Researcher: This site mixes exposed hydrophobic side chains with many acidic ones, so an antibody has to cover greasy patches without burying charges unpaired. The target is a DUF4406 domain-containing protein from Bacteroidales.

Target sequence: MKIYISLPISGHDIEQVEARCIFTAAMLQEQGHTPISPLELDHRDPEDYEAVIGTDITALLCCDAVYFCKDWETSRGCRLEYQAAKIYGKEIILEQ

Starting antibody Fv: VH: EVKLQQSGAELVKPGASVKLSCTASGFTYTYAVTHWVKQRPGQGLEWIGRITNYDGETKYDPKFQGKATITVDMYSNIAYLRLTSLTSEDTAVYYCGRSNSTTGLGLWGAGTTVTVSS VL: DIELTQSPSSVPVTLGESVSISCRSSTSLLEGAEYEILYWFLQRPGQSPQLLIYYVSNRASGVSDRFSGSGSGTDFTLRISRVEAGDFGVYYCLQLTKIPGTFGSGTKLEIK

Modeller: Every structure and binding outcome here is computed rather than measured. Numbering is sequential along each chain; H: and L: mark the antibody's heavy and light chains, and unprefixed residues are the target's.

Researcher: How does H:Tyr31His, in CDR-H1, compare with the starting design?

Modeller: It probably matches it in predicted binding. Histidine rests against Ile9 and Leu39 as tyrosine does, so a smaller ring seems adequate. Tyrosine stays.

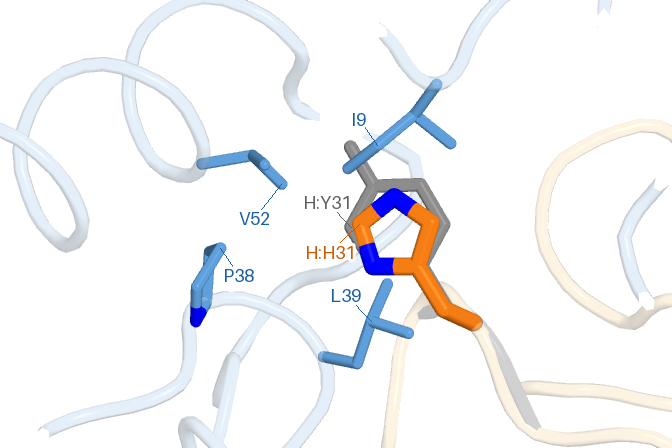
H:Tyr31His beside Ile9, Pro38, Leu39 and Val52, with the old side chain gray, the new one orange and target residues blue. In every panel, a dashed line is a polar contact in that particular model; the text goes by what most predictions agree on, which may be fewer bonds.

Researcher: Does L:Tyr35Ile, in CDR-L1, make the binder stickier?

Modeller: No, it is predicted to be about equally sticky. Isoleucine loses the packing against Gln16 but keeps the backbone hydrogen bond to it and still covers Ala19, Arg20 and Phe23. An aromatic ring appears optional, though the mutation is not kept.

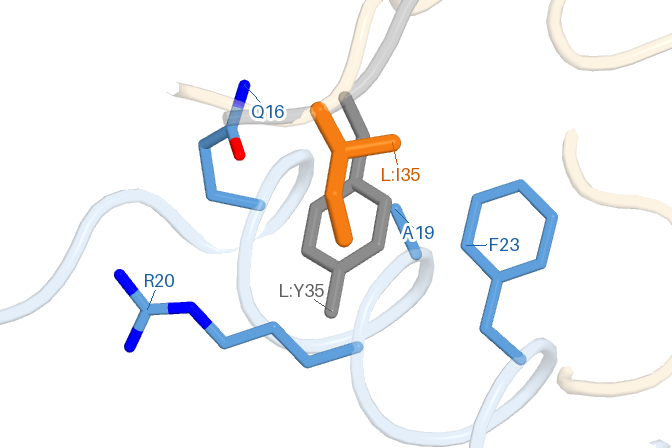
L:Tyr35Ile with Gln16, Ala19, Arg20 and Phe23.

Researcher: Does L:Ile99Leu, in CDR-L3, favour binding or disfavour it?

Modeller: The prediction favours it, making this the best design so far. Both side chains only graze Glu15, and L:Ile37 loses its packing against Gln16 and Ala19, so the contacts don't explain the gain.

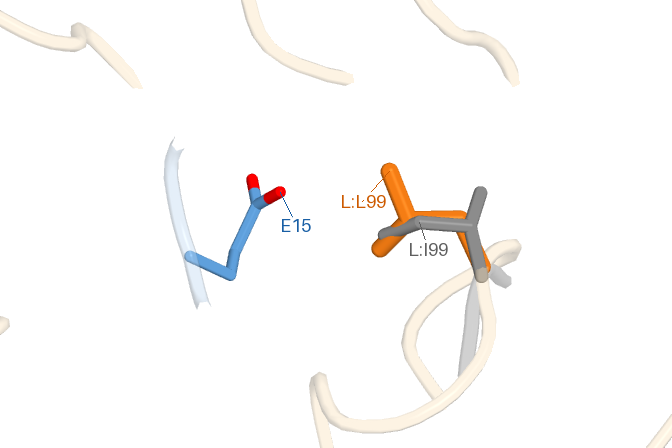
L:Ile99Leu near Glu15.

Researcher: With H:Gly104Trp, in CDR-H3, does the binder become less sticky?

Modeller: Yes, less sticky in the model. Tryptophan leans on Ile22, which glycine hardly reaches, but H:Ser101 loses its hydrogen bond to Ser37 and its backbone bond to Glu40. The bulk may disturb the loop, so glycine stays.

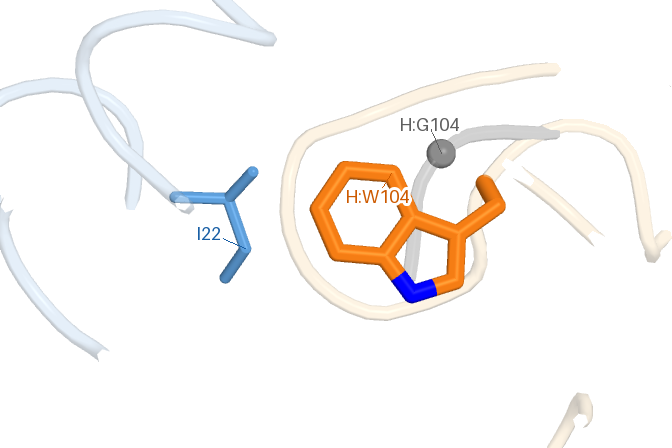
H:Gly104Trp beside Ile22.

Researcher: Do H:Thr52Ser, H:Asn100Thr and H:Thr102Lys together improve or worsen binding?

Modeller: They improve predicted binding, and all three carry forward. In CDR-H2, serine largely gives up threonine's packing against Ile14, while H:Tyr54 gains packing and a hydrogen bond with Ser10. In CDR-H3, H:Thr100 only brushes Ile22, and H:Lys102, like the threonine before it, skims Ile22 and Glu40. A positive charge may suit this acidic neighbourhood, but no single mutation can take the credit.

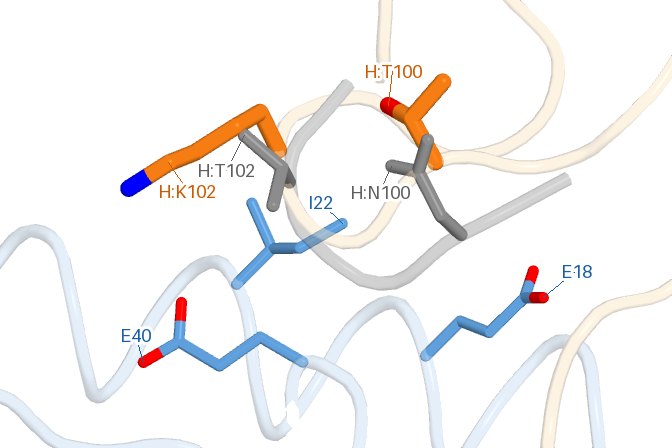
H:Asn100Thr and H:Thr102Lys near Glu18, Ile22 and Glu40.

Researcher: Characterise the outcome of H:Arg50Gln with L:Glu34Asp.

Modeller: Impaired binding is predicted, and the pair is dropped. In CDR-H2, arginine's salt bridge with Glu15 becomes a hydrogen bond from neutral glutamine. In CDR-L1, aspartate keeps glutamate's salt bridge with Arg20 and backbone bond to Gln16. The lost charge pair is the likelier cause, though it isn't isolated.

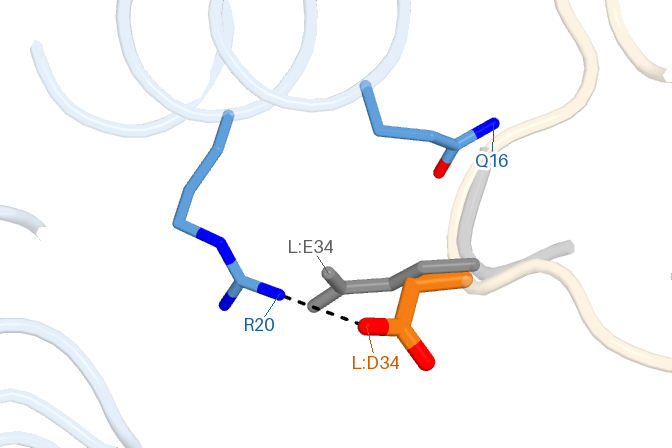
L:Glu34Asp with Gln16 and Arg20.

Researcher: How does H:Thr30Phe, in CDR-H1, compare with the best design so far?

Modeller: Predicted binding is probably level, so it is set aside. Phenylalanine trades threonine's hydrogen bond to His43 for broader packing across His43, Pro46 and Val52, while H:Tyr54 loses Ser10. Gains and losses may cancel.

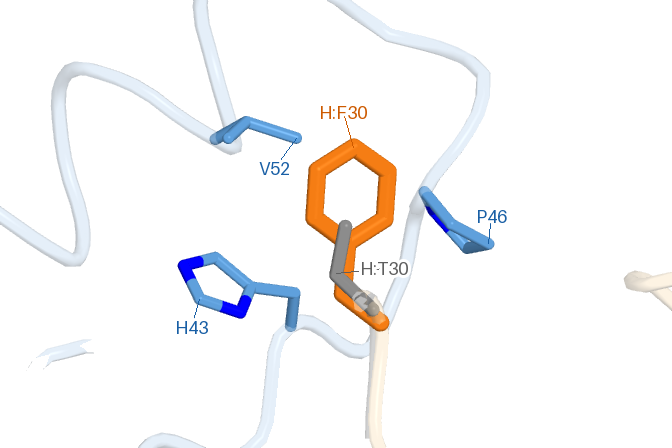
H:Thr30Phe with His43, Pro46 and Val52.

Researcher: Does H:Thr30Phe combined with H:Gly56Lys make it stickier?

Modeller: Yes, it is predicted to be stickier, and both join the best design so far. Phenylalanine covers the same patch, while lysine in CDR-H2 forms a salt bridge with Glu47, where glycine has no lasting contact. Since phenylalanine alone is neutral, the lysine probably makes the difference, though it may depend on its partner.

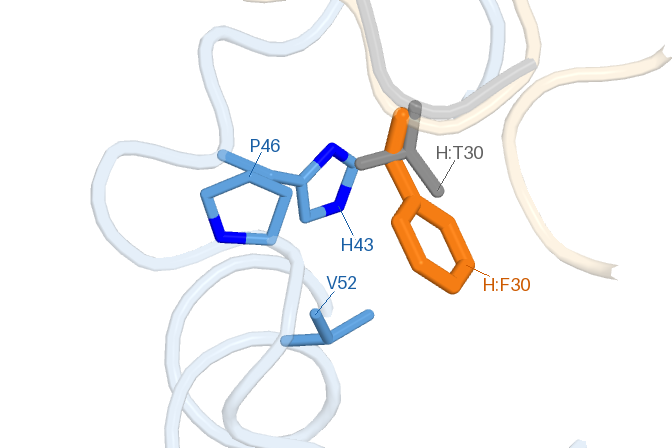
H:Thr30Phe against His43, Pro46 and Val52 in the paired variant.

Researcher: Does H:Tyr29Phe with H:Phe30Pro favour binding?

Modeller: The model disfavours the pair, so neither is kept. H:Phe29 leaves tyrosine's place against Glu40 and merely brushes Leu39 and Leu41. Proline retains His43 but lets go of Pro46 and Val52, and H:Thr28 and H:Tyr75 also lose Pro46. CDR-H1 seems to sit less snugly.

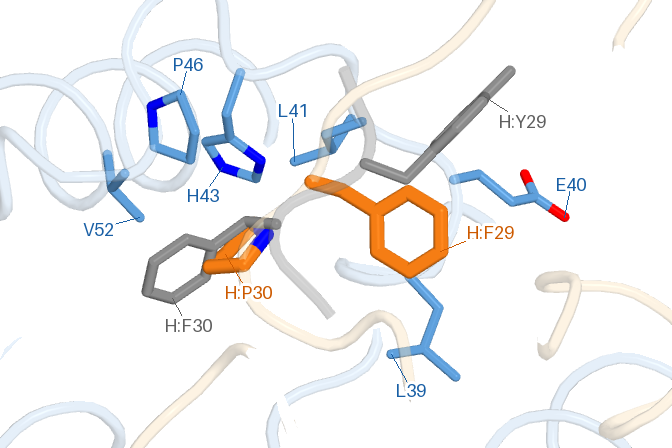
H:Tyr29Phe and H:Phe30Pro with Leu39, Glu40, Leu41, His43, Pro46 and Val52.

Researcher: With H:Lys102Ile, does the binder become less sticky?

Modeller: Yes, it is expected to be less sticky, so lysine stays. Isoleucine presses against Glu40, which lysine only skims, and H:Ser101 regains hydrogen bonds. Despite those contacts, replacing a positive charge with a greasy group beside a carboxylate plausibly costs more than it earns.

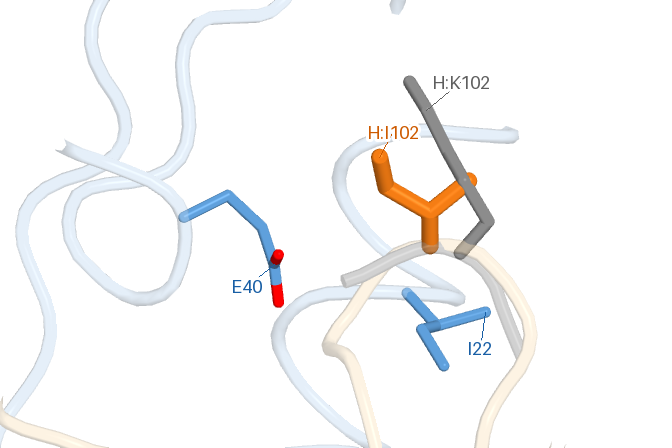
H:Lys102Ile near Ile22 and Glu40.

Researcher: Does H:Tyr29Phe alone improve or worsen binding?

Modeller: Neither; the prediction looks neutral, and tyrosine remains. Either ring lies against Glu40, so the hydroxyl seems dispensable. The earlier pair's loss therefore probably comes from the proline or the combination.

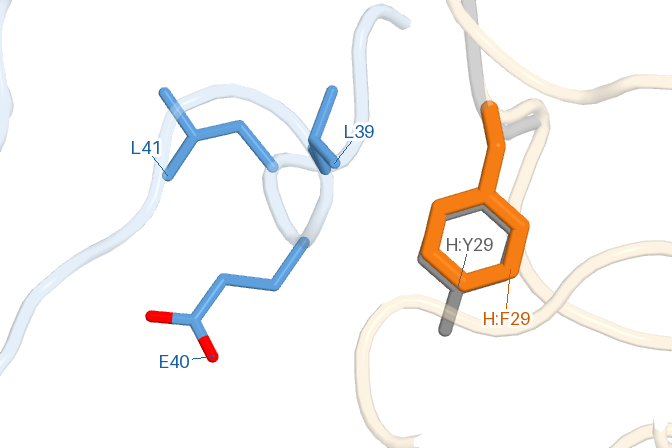
H:Tyr29Phe with Leu39, Glu40 and Leu41.

Researcher: Characterise the outcome of L:Tyr55Phe, in CDR-L2.

Modeller: Modelled binding is impaired, so tyrosine stays. Both rings cover Ala19, Ile22 and Phe23. This hydroxyl apparently matters, but the contacts don't show why.

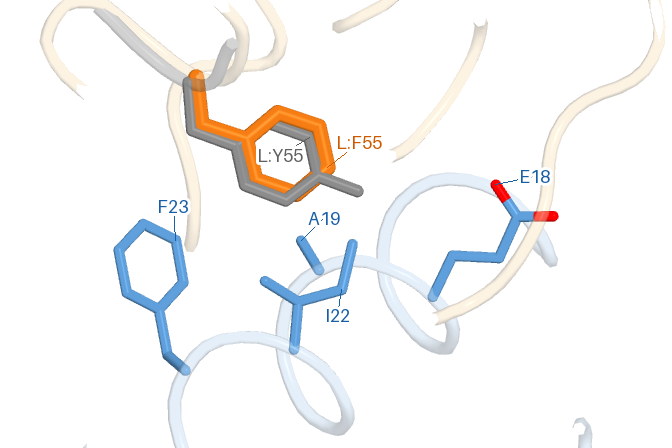
L:Tyr55Phe with Glu18, Ala19, Ile22 and Phe23.

Researcher: How does H:Lys102Val with H:Thr103Asn compare with the best design so far?

Modeller: It probably underperforms in predicted binding and is dropped. Valine sits against Glu40, while asparagine loses threonine's faint touch on Ile22. This echoes isoleucine at H:102, with closer packing but no charge, although asparagine may share the blame.

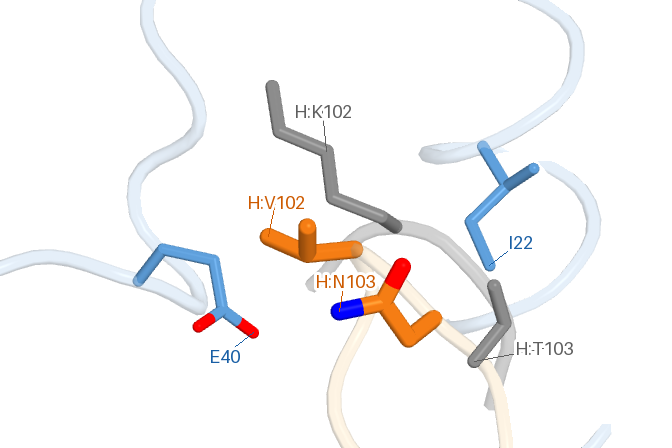
H:Lys102Val and H:Thr103Asn near Ile22 and Glu40.

Researcher: Does H:Phe30Leu with L:Tyr55Arg make it stickier?

Modeller: No, it is predicted to be far less sticky, and both are discarded. Leucine keeps His43, Pro46 and Val52, but neighbouring H:Thr28 loses its backbone hydrogen bond with His43. Arginine keeps Ala19 and Phe23, loses Ile22 and brings charge to a hydrophobic patch. Either mutation could contribute.

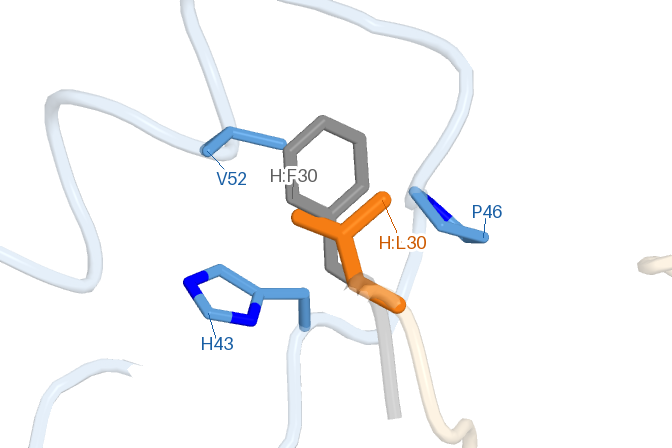
H:Phe30Leu with His43, Pro46 and Val52.

Researcher: Does H:Lys102Arg with L:Tyr55Val favour binding?

Modeller: The prediction disfavours it, so neither is adopted. Arginine keeps the charge and adds packing and a backbone hydrogen bond with Glu40. Valine reaches only Phe23, giving up Ala19 and Ile22. That reduced coverage is a plausible cause, but arginine's own effect is unresolved.

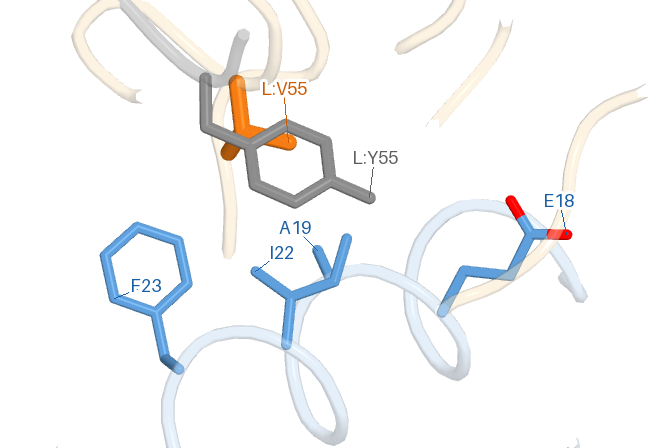
L:Tyr55Val with Glu18, Ala19, Ile22 and Phe23.

Researcher: With L:Tyr55Phe and L:Leu99Thr, does it become less sticky?

Modeller: Yes, less sticky by prediction, and the pair is dropped. Phenylalanine preserves tyrosine's packing, while threonine loses leucine's light touch on Glu15. Elsewhere, H:Lys59 gains a salt bridge with Asp13 and H:Thr28 loses its backbone bond with His43. L:Tyr55Phe is unfavourable alone, so threonine needn't be responsible.

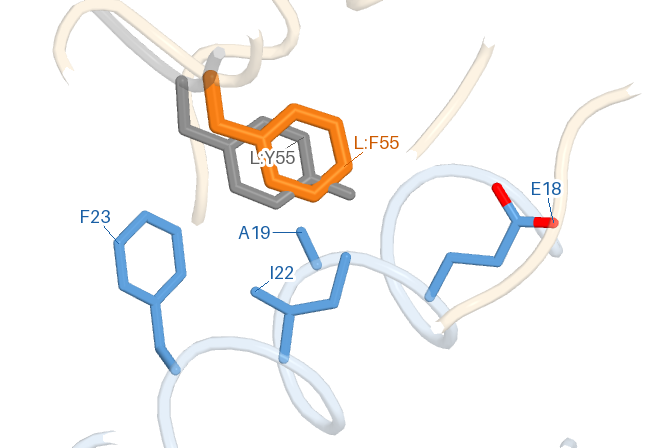
L:Tyr55Phe with Glu18, Ala19, Ile22 and Phe23 in the paired variant.

Researcher: Does H:Tyr54Ser, in CDR-H2, improve or worsen binding?

Modeller: Neither; it looks neutral in the model. Serine gives up tyrosine's packing against Ile9 and Ser10, which suggests that those contacts add little. Tyrosine stays.

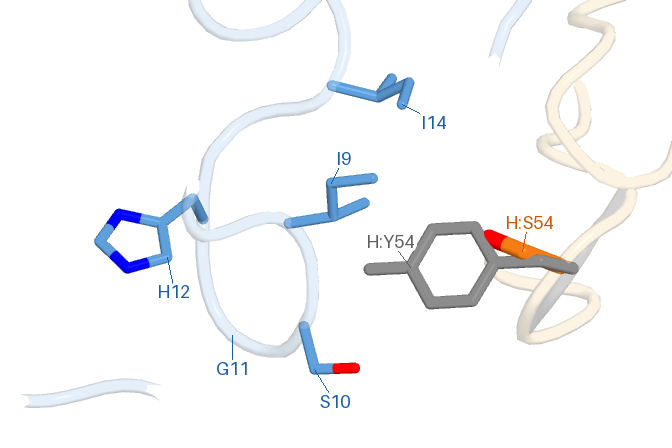
H:Tyr54Ser near Ile9, Ser10, Gly11, His12 and Ile14.

Researcher: Which design is best overall?

Modeller: The one carrying L:Ile99Leu, H:Thr30Phe, H:Thr52Ser, H:Gly56Lys, H:Asn100Thr and H:Thr102Lys. Its predicted binding is far better than the starting design's, and its modelled interface is confident.

Final sequences: VH: EVKLQQSGAELVKPGASVKLSCTASGFTYFYAVTHWVKQRPGQGLEWIGRISNYDKETKYDPKFQGKATITVDMYSNIAYLRLTSLTSEDTAVYYCGRSTSKTGLGLWGAGTTVTVSS VL: DIELTQSPSSVPVTLGESVSISCRSSTSLLEGAEYEILYWFLQRPGQSPQLLIYYVSNRASGVSDRFSGSGSGTDFTLRISRVEAGDFGVYYCLQLTKLPGTFGSGTKLEIK

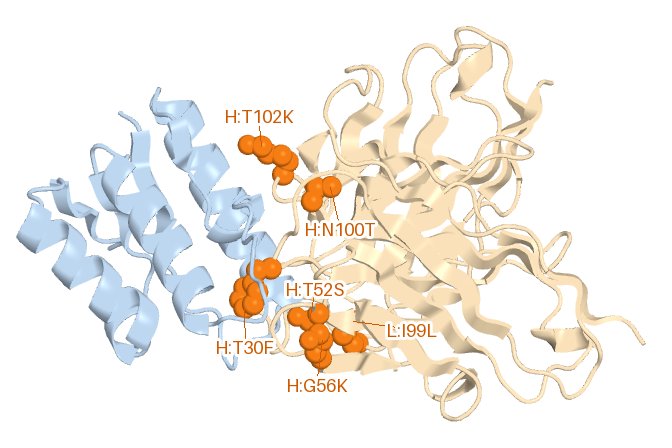
The final complex, with the target pale blue, the binder pale orange and side chains that differ from the start as orange spheres.

Researcher: What does this target want from a binder?

Modeller: The predictions favour positive charges by its acidic residues: H:Lys56 at Glu47, H:Lys102 near Glu40 and, less certainly, H:Arg50 at Glu15. L:Glu34 supplies the opposite charge for Arg20. They also favour tyrosine at L:55 over Ala19, Ile22 and Phe23, since every variant replacing it does worse, and leucine over isoleucine at L:99, for unclear reasons.

CDR-H1 holds the target's loop through the H:Thr28 backbone at His43 and H:Phe30 across His43, Pro46 and Val52, although that ring alone brings no predicted gain. There is latitude for phenylalanine at H:29, histidine at H:31, serine at H:54 and isoleucine at L:35.

The predictions argue against tryptophan at H:104, greasy side chains at H:102 and probably proline at H:30. At H:102 and H:104, closer packing comes with weaker predicted binding, so added contact is a poor guide unless its chemistry suits the site.